Scientist: The target is a Pasteurellaceae nucleotidyltransferase substrate binding protein (TIGR01987 family): MVEQITRLKQRFEHYQKALTQLMEAVEKYSNTQENIIKEGLIQRFEFTHELAWKLMKDILQYEGDFEGGSRTTTRQAFNLGYISQGEIWMEMIKTRNLTVHTYNEDILEDEFNKIISQYFPLLVEFKQKVETLCQNLD

The starting nanobody, numbered sequentially, is: EVQLVESGGGLVQPGGSLRLSCAASGFTRKSNIMSWVRQAPGKGLEWIGRILILQLVIYNPSLQSLVTISRDNSKNTLYLQMNSLRAEDTATYYCARSNVQTLAMDYWGQGTTVTVSS

Modelled complex:
Amino acid sequence: MVEQITRLKQRFEHYQKALTQLMEAVEKYSNTQENIIKEGLIQRFEFTHELAWKLMKDILQYEGDFEGGSRTTTRQAFNLGYISQGEIWMEMIKTRNLTVHTYNEDILEDEFNKIISQYFPLLVEFKQKVETLCQNLD
Amino acid sequence: EVQLVESGGGLVQPGGSLRLSCAASGFTRKSNIMSWVRQAPGKGLEWIGRILILQLVIYNPSLQSLVTISRDNSKNTLYLQMNSLRAEDTATYYCARSNVQTLAMDYWGQGTTVTVSS
Repeated sequence: MVEQITRLKQRFEHYQKALTQLMEAVEKYSNTQENIIKEGLIQRFEFTHELAWKLMKDILQYEGDFEGGSRTTTRQAFNLGYISQGEIWMEMIKTRNLTVHTYNEDILEDEFNKIISQYFPLLVEFKQKVETLCQNLD
Repeated sequence: EVQLVESGGGLVQPGGSLRLSCAASGFTRKSNIMSWVRQAPGKGLEWIGRILILQLVIYNPSLQSLVTISRDNSKNTLYLQMNSLRAEDTATYYCARSNVQTLAMDYWGQGTTVTVSS
């Protein structure tokens, strides 16, 4: 119980830091034409998303005996009301699992635009939800 | 052994209020998602809502204005507050524990009967 709360709070701190770095990139580079910068923003997204679903797992493990990877964890977080828009969250998982990428500028552009327009706002929404949950832990 | 025991049912007049309790024992923190479900005579099961350890409550939208679910984690007790009761609220009321892995309701109480009648 206490160890689970400590892990959850530590991962939330890491998530907040990663999300801040992603937010700065979105604000500064959303209109960039440079592919190396788009790739850097996508890497920040991937790191932030990994922390997000692992944070969901910490929350579910606080609620009971739970195990699963990113898909199972994300589905149950949606079913229990910790996140909204489950289909878009599932699309984030596909984005992370795609490794064939560097030769196709259309794929790079699509992922960059999806991160800015669809994924980043949901990552912010999830941060706000966890802030509220953490206030109830104290 | 896991046990869920509902109490607080009985006869109540229309417009009245009733608070049901569900005492849980034998749990070892395997799962603590708790639900209320009711079954009117001759009808199917109707899910009322669920509550998590983190106090997030999710209601059946059609019942949300009529009921309040709460839990006291220190007493391991789940509550259902019902107000402005009508004859259609006559039912057997069950508490159930949900598995966090599947959301399946794997443990049920025996139920407590609420009759709303003049």

Colleague: All the structures and outcomes here are computed predictions, not measurements.

Scientist: What does I53L/I58V do in the binder's CDR2?

Colleague: It is predicted to stabilize the complex and becomes the parent, the design that further steps build on. Leu53 still packs against target Tyr62 and hydrogen-bonds through its backbone to target Glu63, though it no longer packs against that glutamate. Binder Asn32 gains a hydrogen bond to the Glu63 backbone, while position 58 stays peripheral. Either replacement could be responsible.

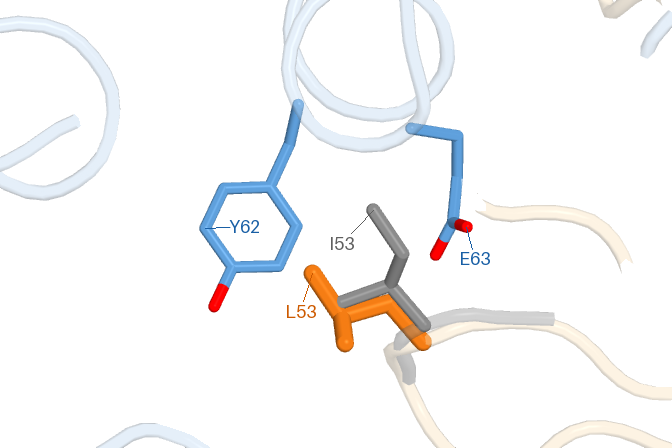
I53L beside target Tyr62 and Glu63, with the old side chain gray, the new one orange and target residues blue. Dashes in these pictures mark polar contacts in a single prediction; the text counts only contacts that most of the models share.

Scientist: And S31N/N32V, in CDR1?

Colleague: Predicted affinity falls, so the parent stays. Valine lacks the amide that binder Asn32 offers the backbone of target Glu63, and their backbone pairing goes too, as does that of binder Lys30 with target Asp65. Position 31 remains marginal, so I suspect Val32, though it isn't tested alone.

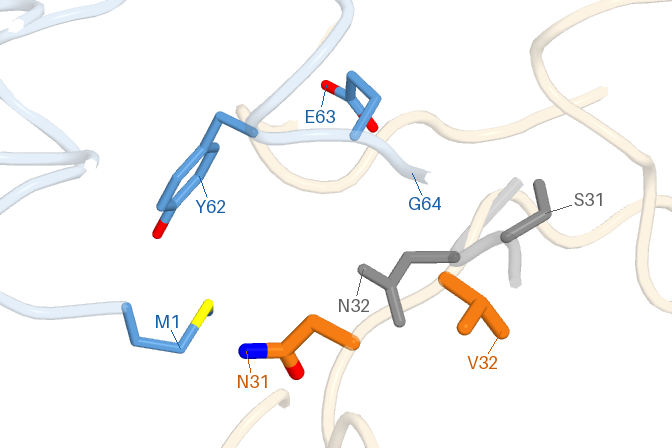
S31N/N32V near target Met1, Tyr62, Glu63 and Gly64.

Scientist: How does K30R/Q101T fare?

Colleague: It is far inferior by the score. Arg30 forms a salt bridge with target Asp65 in place of the backbone bond. In CDR3, the shorter Thr101 keeps its backbone bond to target Gln76 but loses glutamine's packing on target Phe66 and its bond to the Glu67 backbone. The salt bridge apparently cannot cover these losses.

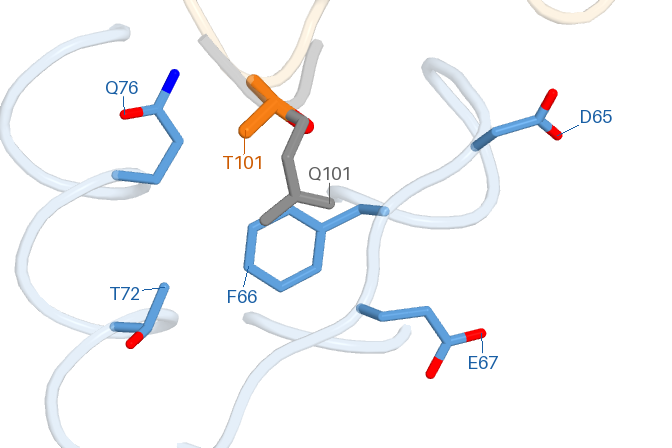
Q101T with target Phe66, Glu67 and Gln76.

Scientist: What about L53E alone?

Colleague: That is predicted to destabilize the complex. Glu53 keeps leucine's contacts with target Tyr62 and Glu63, but binder Asn32 loses its side-chain bond to the Glu63 backbone. A negative charge near Glu63 may be unwelcome, and a nonpolar side chain may simply suit the tyrosine ring better.

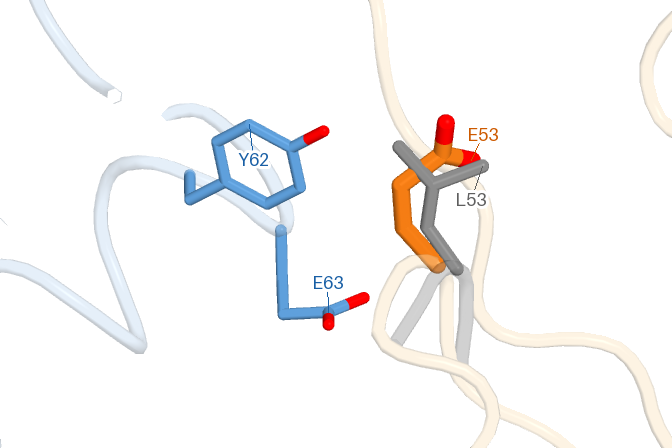
L53E beside target Tyr62 and Glu63.

Scientist: What happens with R50S/L53H/L54R/Q101V?

Colleague: Predicted affinity falls sharply, and the binder can't be placed reliably. In the parent, Arg50 bonds to the backbone of target Asn79, and Leu54 lies against target Ile59, Tyr62 and Leu137. Arginine would plausibly fit that hydrophobic patch poorly, but all the replaced residues touch the target, so none can be singled out.

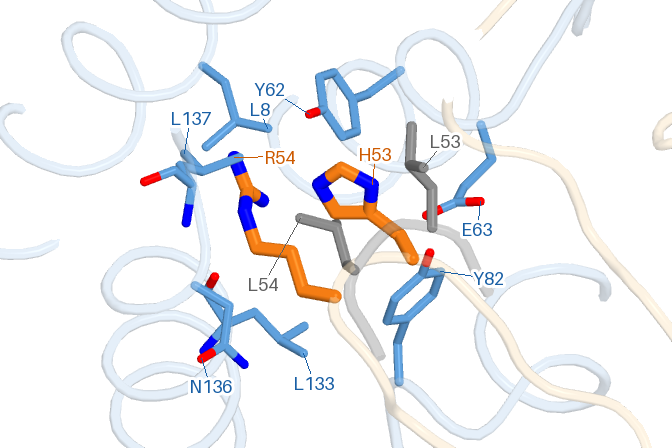
L53H/L54R laid onto the parent's pose, near target Tyr62, Glu63, Tyr82 and Leu137.

Scientist: And R29W/L52K?

Colleague: It is predicted to destabilize the complex greatly, again leaving the pose uncertain. The parent's Arg29 hydrogen-bonds to target Gln4, and its Leu52 sits among target Glu63, Leu80 and Tyr82. Burying lysine's charge there could be costly, though the bulky tryptophan may also matter.

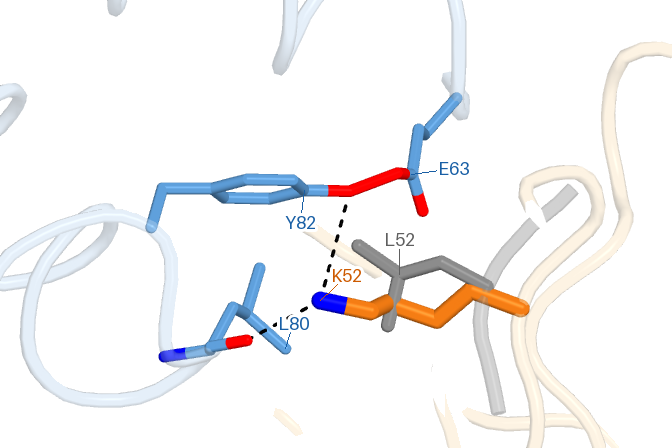
L52K among target Glu63, Leu80 and Tyr82.

Scientist: Where does L53K/Q101Y land?

Colleague: It is inferior to the parent by the score. Lys53 retains leucine's contacts, and Tyr101 retains glutamine's while adding packing and a hydrogen bond at target Asp65. However, binder Val100 loses its packing against target Asp65 and Phe66. The ring may gain contacts at its neighbor's expense, or lysine may suit position 53 poorly.

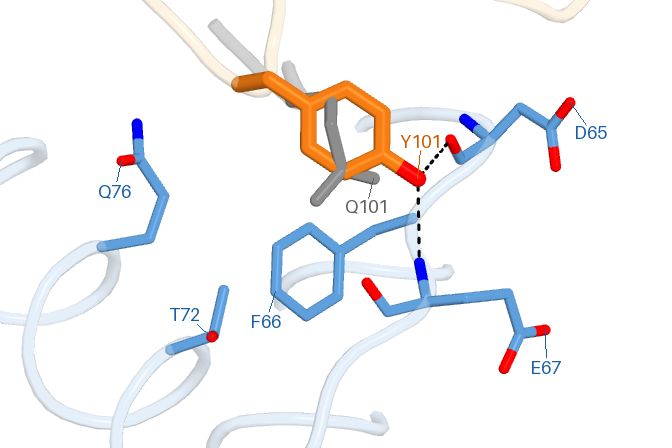
Q101Y with target Asp65, Phe66, Glu67 and Gln76.

Scientist: What does R29K/L53N give?

Colleague: Predicted affinity falls. Asn53 adds a bond to the backbone of target Tyr62, but Lys29 lacks arginine's bond to target Gln4. As with L53E, binder Asn32 loses its side-chain bond to target Glu63, suggesting that position 53 influences how CDR1 sits.

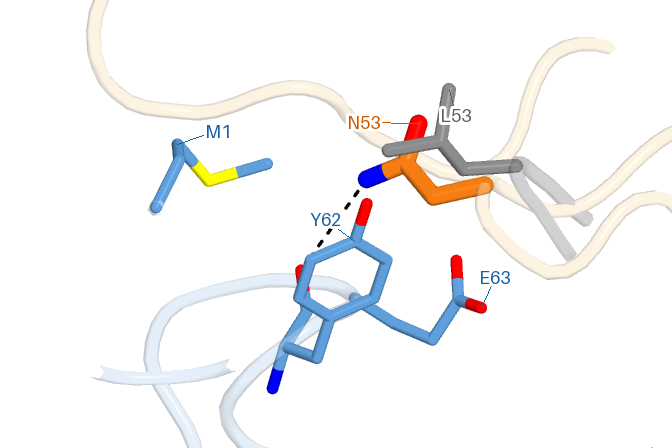
L53N near target Met1, Tyr62 and Glu63.

Scientist: How about M105L, in CDR3?

Colleague: Predicted affinity rises, and this becomes the parent. Neither side chain touches the target consistently, though binder Ile33 now packs against target Glu63. Direct contacts at position 105 don't explain the gain; leucine may help settle the binder's own loops.

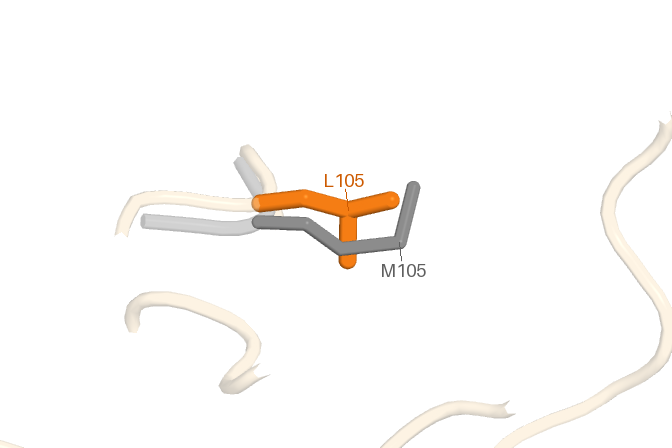
M105L, with no target residue close enough to draw.

Scientist: What does R50Y do on that background?

Colleague: It is predicted to destabilize the complex substantially. Tyr50 keeps a bond to the backbone of target Asn79 and adds a bond and packing at target Leu80. Elsewhere, binder Lys30 loses its backbone pairing with target Asp65, and binder Ile33 no longer rests on target Glu63. Accommodating the rigid ring may pull CDR1 out of position.

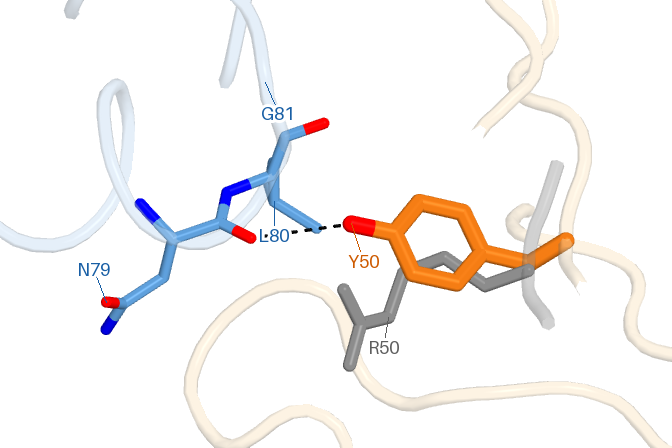
R50Y beside target Asn79, Leu80 and Gly81.

Scientist: And the step with R29Y/S31N/N32R/V58T?

Colleague: By the score, it is inferior. Arg32 keeps the backbone pairing with target Glu63 and reaches target Met1, but its side chain bonds to the backbone of target Tyr62 instead of Glu63. Tyr29 loses the backbone bond that this parent's Arg29 makes with target Asp65. Positions 31 and 58 stay peripheral, and the cause isn't isolated.

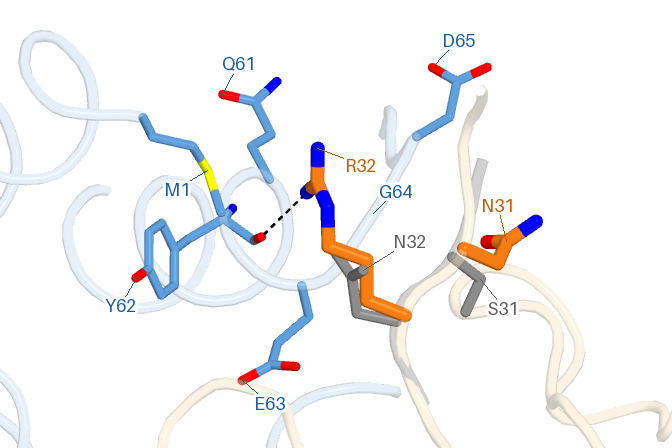
S31N/N32R near target Met1, Tyr62, Glu63 and Asp65.

Scientist: What comes of K30S/S31F?

Colleague: Predicted affinity falls steeply. The backbone bonds from binder positions 30 and 32 to target Asp65 and Glu63 disappear, and Phe31 finds no lasting contact in return. A large ring replacing a small serine may distort the loop, although this step alone can't separate the replacements.

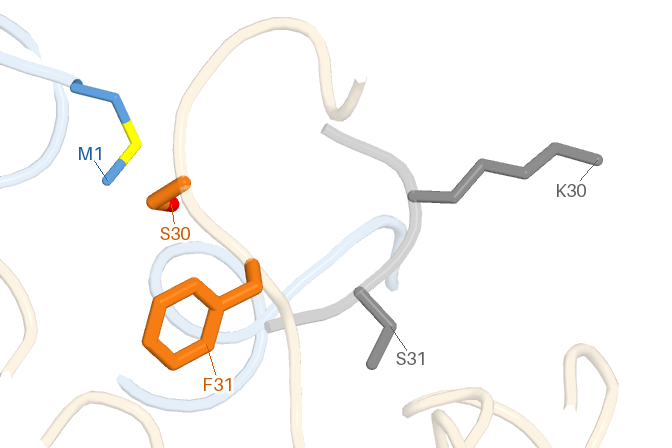
K30S/S31F near target Met1, with the old binder laid onto the new pose.

Scientist: What about S31R/N32S/L56I/V100T?

Colleague: That is far inferior by the score, with no trustworthy pose to interpret. Besides altering binder Asn32, it changes Leu56, which lies against target Gly81 and Tyr82, and adds a hydroxyl where Val100 meets target Gly64, Asp65 and Phe66. Any of the replacements could contribute.

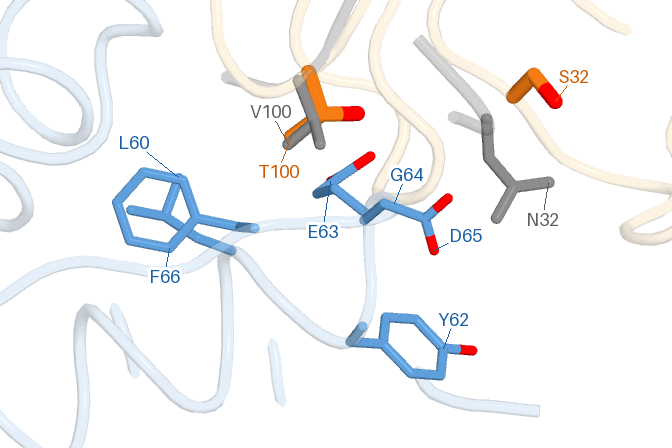
N32S/V100T with target Leu60, Glu63, Gly64, Asp65 and Phe66.

Scientist: And V57A by itself?

Colleague: Predicted affinity is essentially unchanged, and the parent stays. Neither valine nor alanine has a persistent target contact here, which fits a tolerant position.

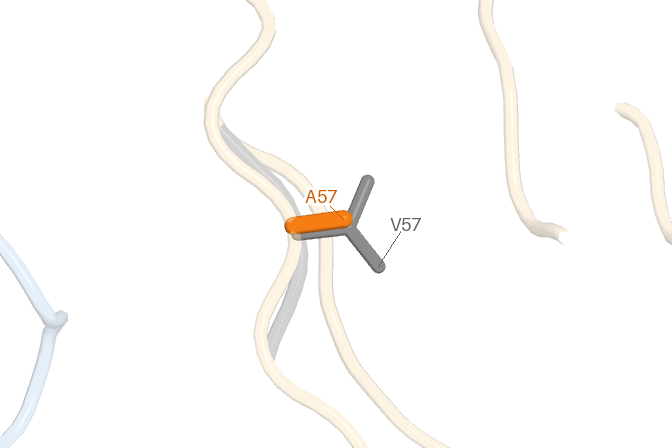
V57A, with no target residue near enough to show.

Scientist: How does L52G/V57T/V58A/A104I compare?

Colleague: It is about level by the score and isn't kept. Gly52 gives up leucine's packing against target Glu63 and Tyr82, while the other replaced positions have little or no contact before or after. Binder Arg50 gains packing on target Leu80, and binder Gln101 loses its bond to target Gln76. Leu52 looks dispensable, unless the other changes compensate.

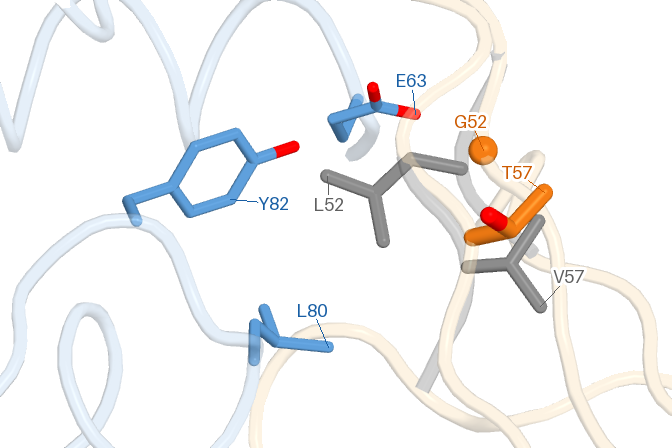
L52G/V57T near target Glu63, Leu80 and Tyr82.

Scientist: What does N32Y do alone?

Colleague: It is predicted to destabilize the complex severely. Tyr32 only grazes target Glu63, losing asparagine's side-chain and backbone bonds. Binder Lys30 also loses its bond to target Asp65, and binder Ile33 its packing on Glu63. This isolates position 32, where a compact amide seems to hold the loop against the target's backbone.

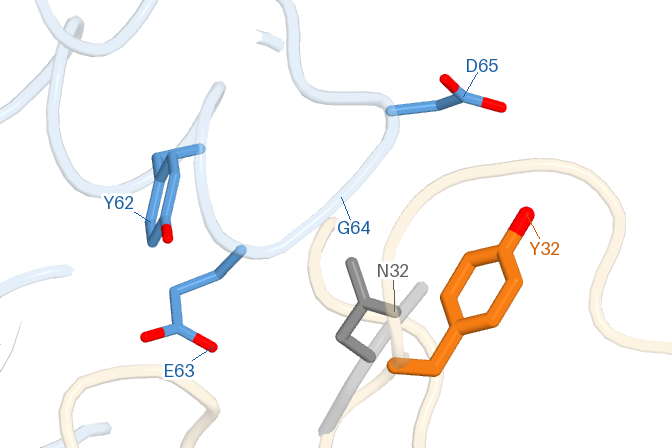
N32Y beside target Tyr62, Glu63, Gly64 and Asp65.

Scientist: And K30S/L52G?

Colleague: Predicted affinity holds about steady, so the parent remains. Ser30 preserves the backbone bond to target Asp65, which needs no lysine side chain, and Gly52 merely brushes target Glu63. That points to Phe31, or its combination with Ser30, as the likely trouble in K30S/S31F.

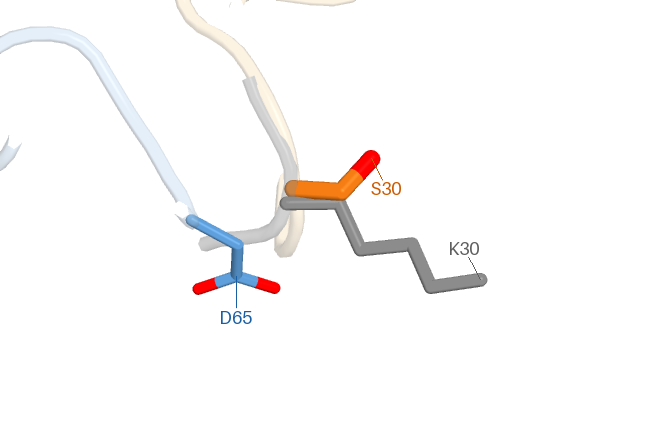
K30S beside target Asp65.

Scientist: What happens with K30S/L52G/V57A/N99S?

Colleague: It is superior by the score and is carried forward. Ser30 and Gly52 behave as before, and positions 57 and 99 still make no stable target contact. Binder Leu54 gains packing on target Tyr82, while binder Val100 trades target Asp65 for Leu60. Since K30S/L52G and V57A are neutral separately, N99S may help by adjusting CDR3, but the combination could also be responsible.

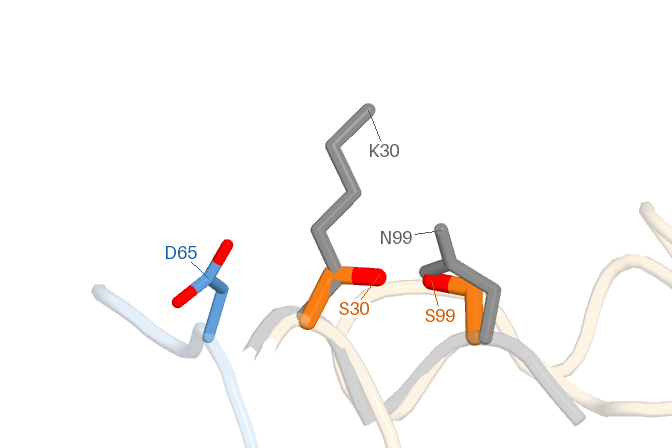
K30S/N99S with target Asp65.

Scientist: Which design is best overall?

Colleague: The one carrying K30S/L52G/I53L/V57A/I58V/N99S/M105L. It is far superior to the start by the score, and its interface is predicted with moderate confidence: EVQLVESGGGLVQPGGSLRLSCAASGFTRSSNIMSWVRQAPGKGLEWIGRIGLLQLAVYNPSLQSLVTISRDNSKNTLYLQMNSLRAEDTATYYCARSSVQTLALDYWGQGTTVTVSS

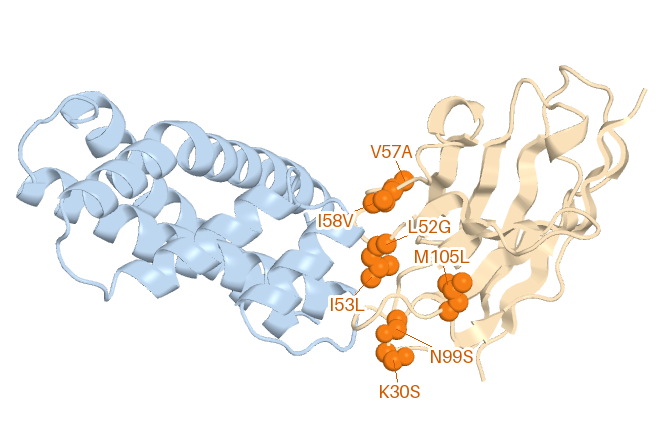
The final complex, with the target pale blue, the binder pale orange and side chains that differ from the start as orange spheres.

Scientist: So what does this target want from a binder?

Colleague: The predictions favor a CDR1 that pairs backbone to backbone with target Glu63 and Asp65. Binder position 32 prefers asparagine, whose amide adds a hydrogen bond, while position 30 accepts lysine or serine.

Nonpolar packing surrounds that pairing. The favored binder has Leu53 against target Tyr62, Leu54 against target Tyr62, Tyr82 and Leu137, and Leu56 against target Gly81 and Tyr82. Binder Ile33, Val58 and Leu103 gather around target Leu80, with flexible Arg50 reaching the backbone of target Asn79. In CDR3, compact Val100 and the longer, polar Gln101 cover target Phe66 and bond through their backbones to target Gln76, while the glutamine's amide reaches the backbone of target Glu67.

The predictions disfavor tyrosine at binder positions 32 and 50 and glutamate at 53. Less certainly, because those replacements come in groups, they disfavor bulk at 31, positive charge at 52 through 54, and replacing Gln101. Small residues are tolerated at 52 and 57, and positions without direct contact, such as 105, can raise predicted affinity. Added contacts tend not to pay when they disturb the CDR1 backbone pairing.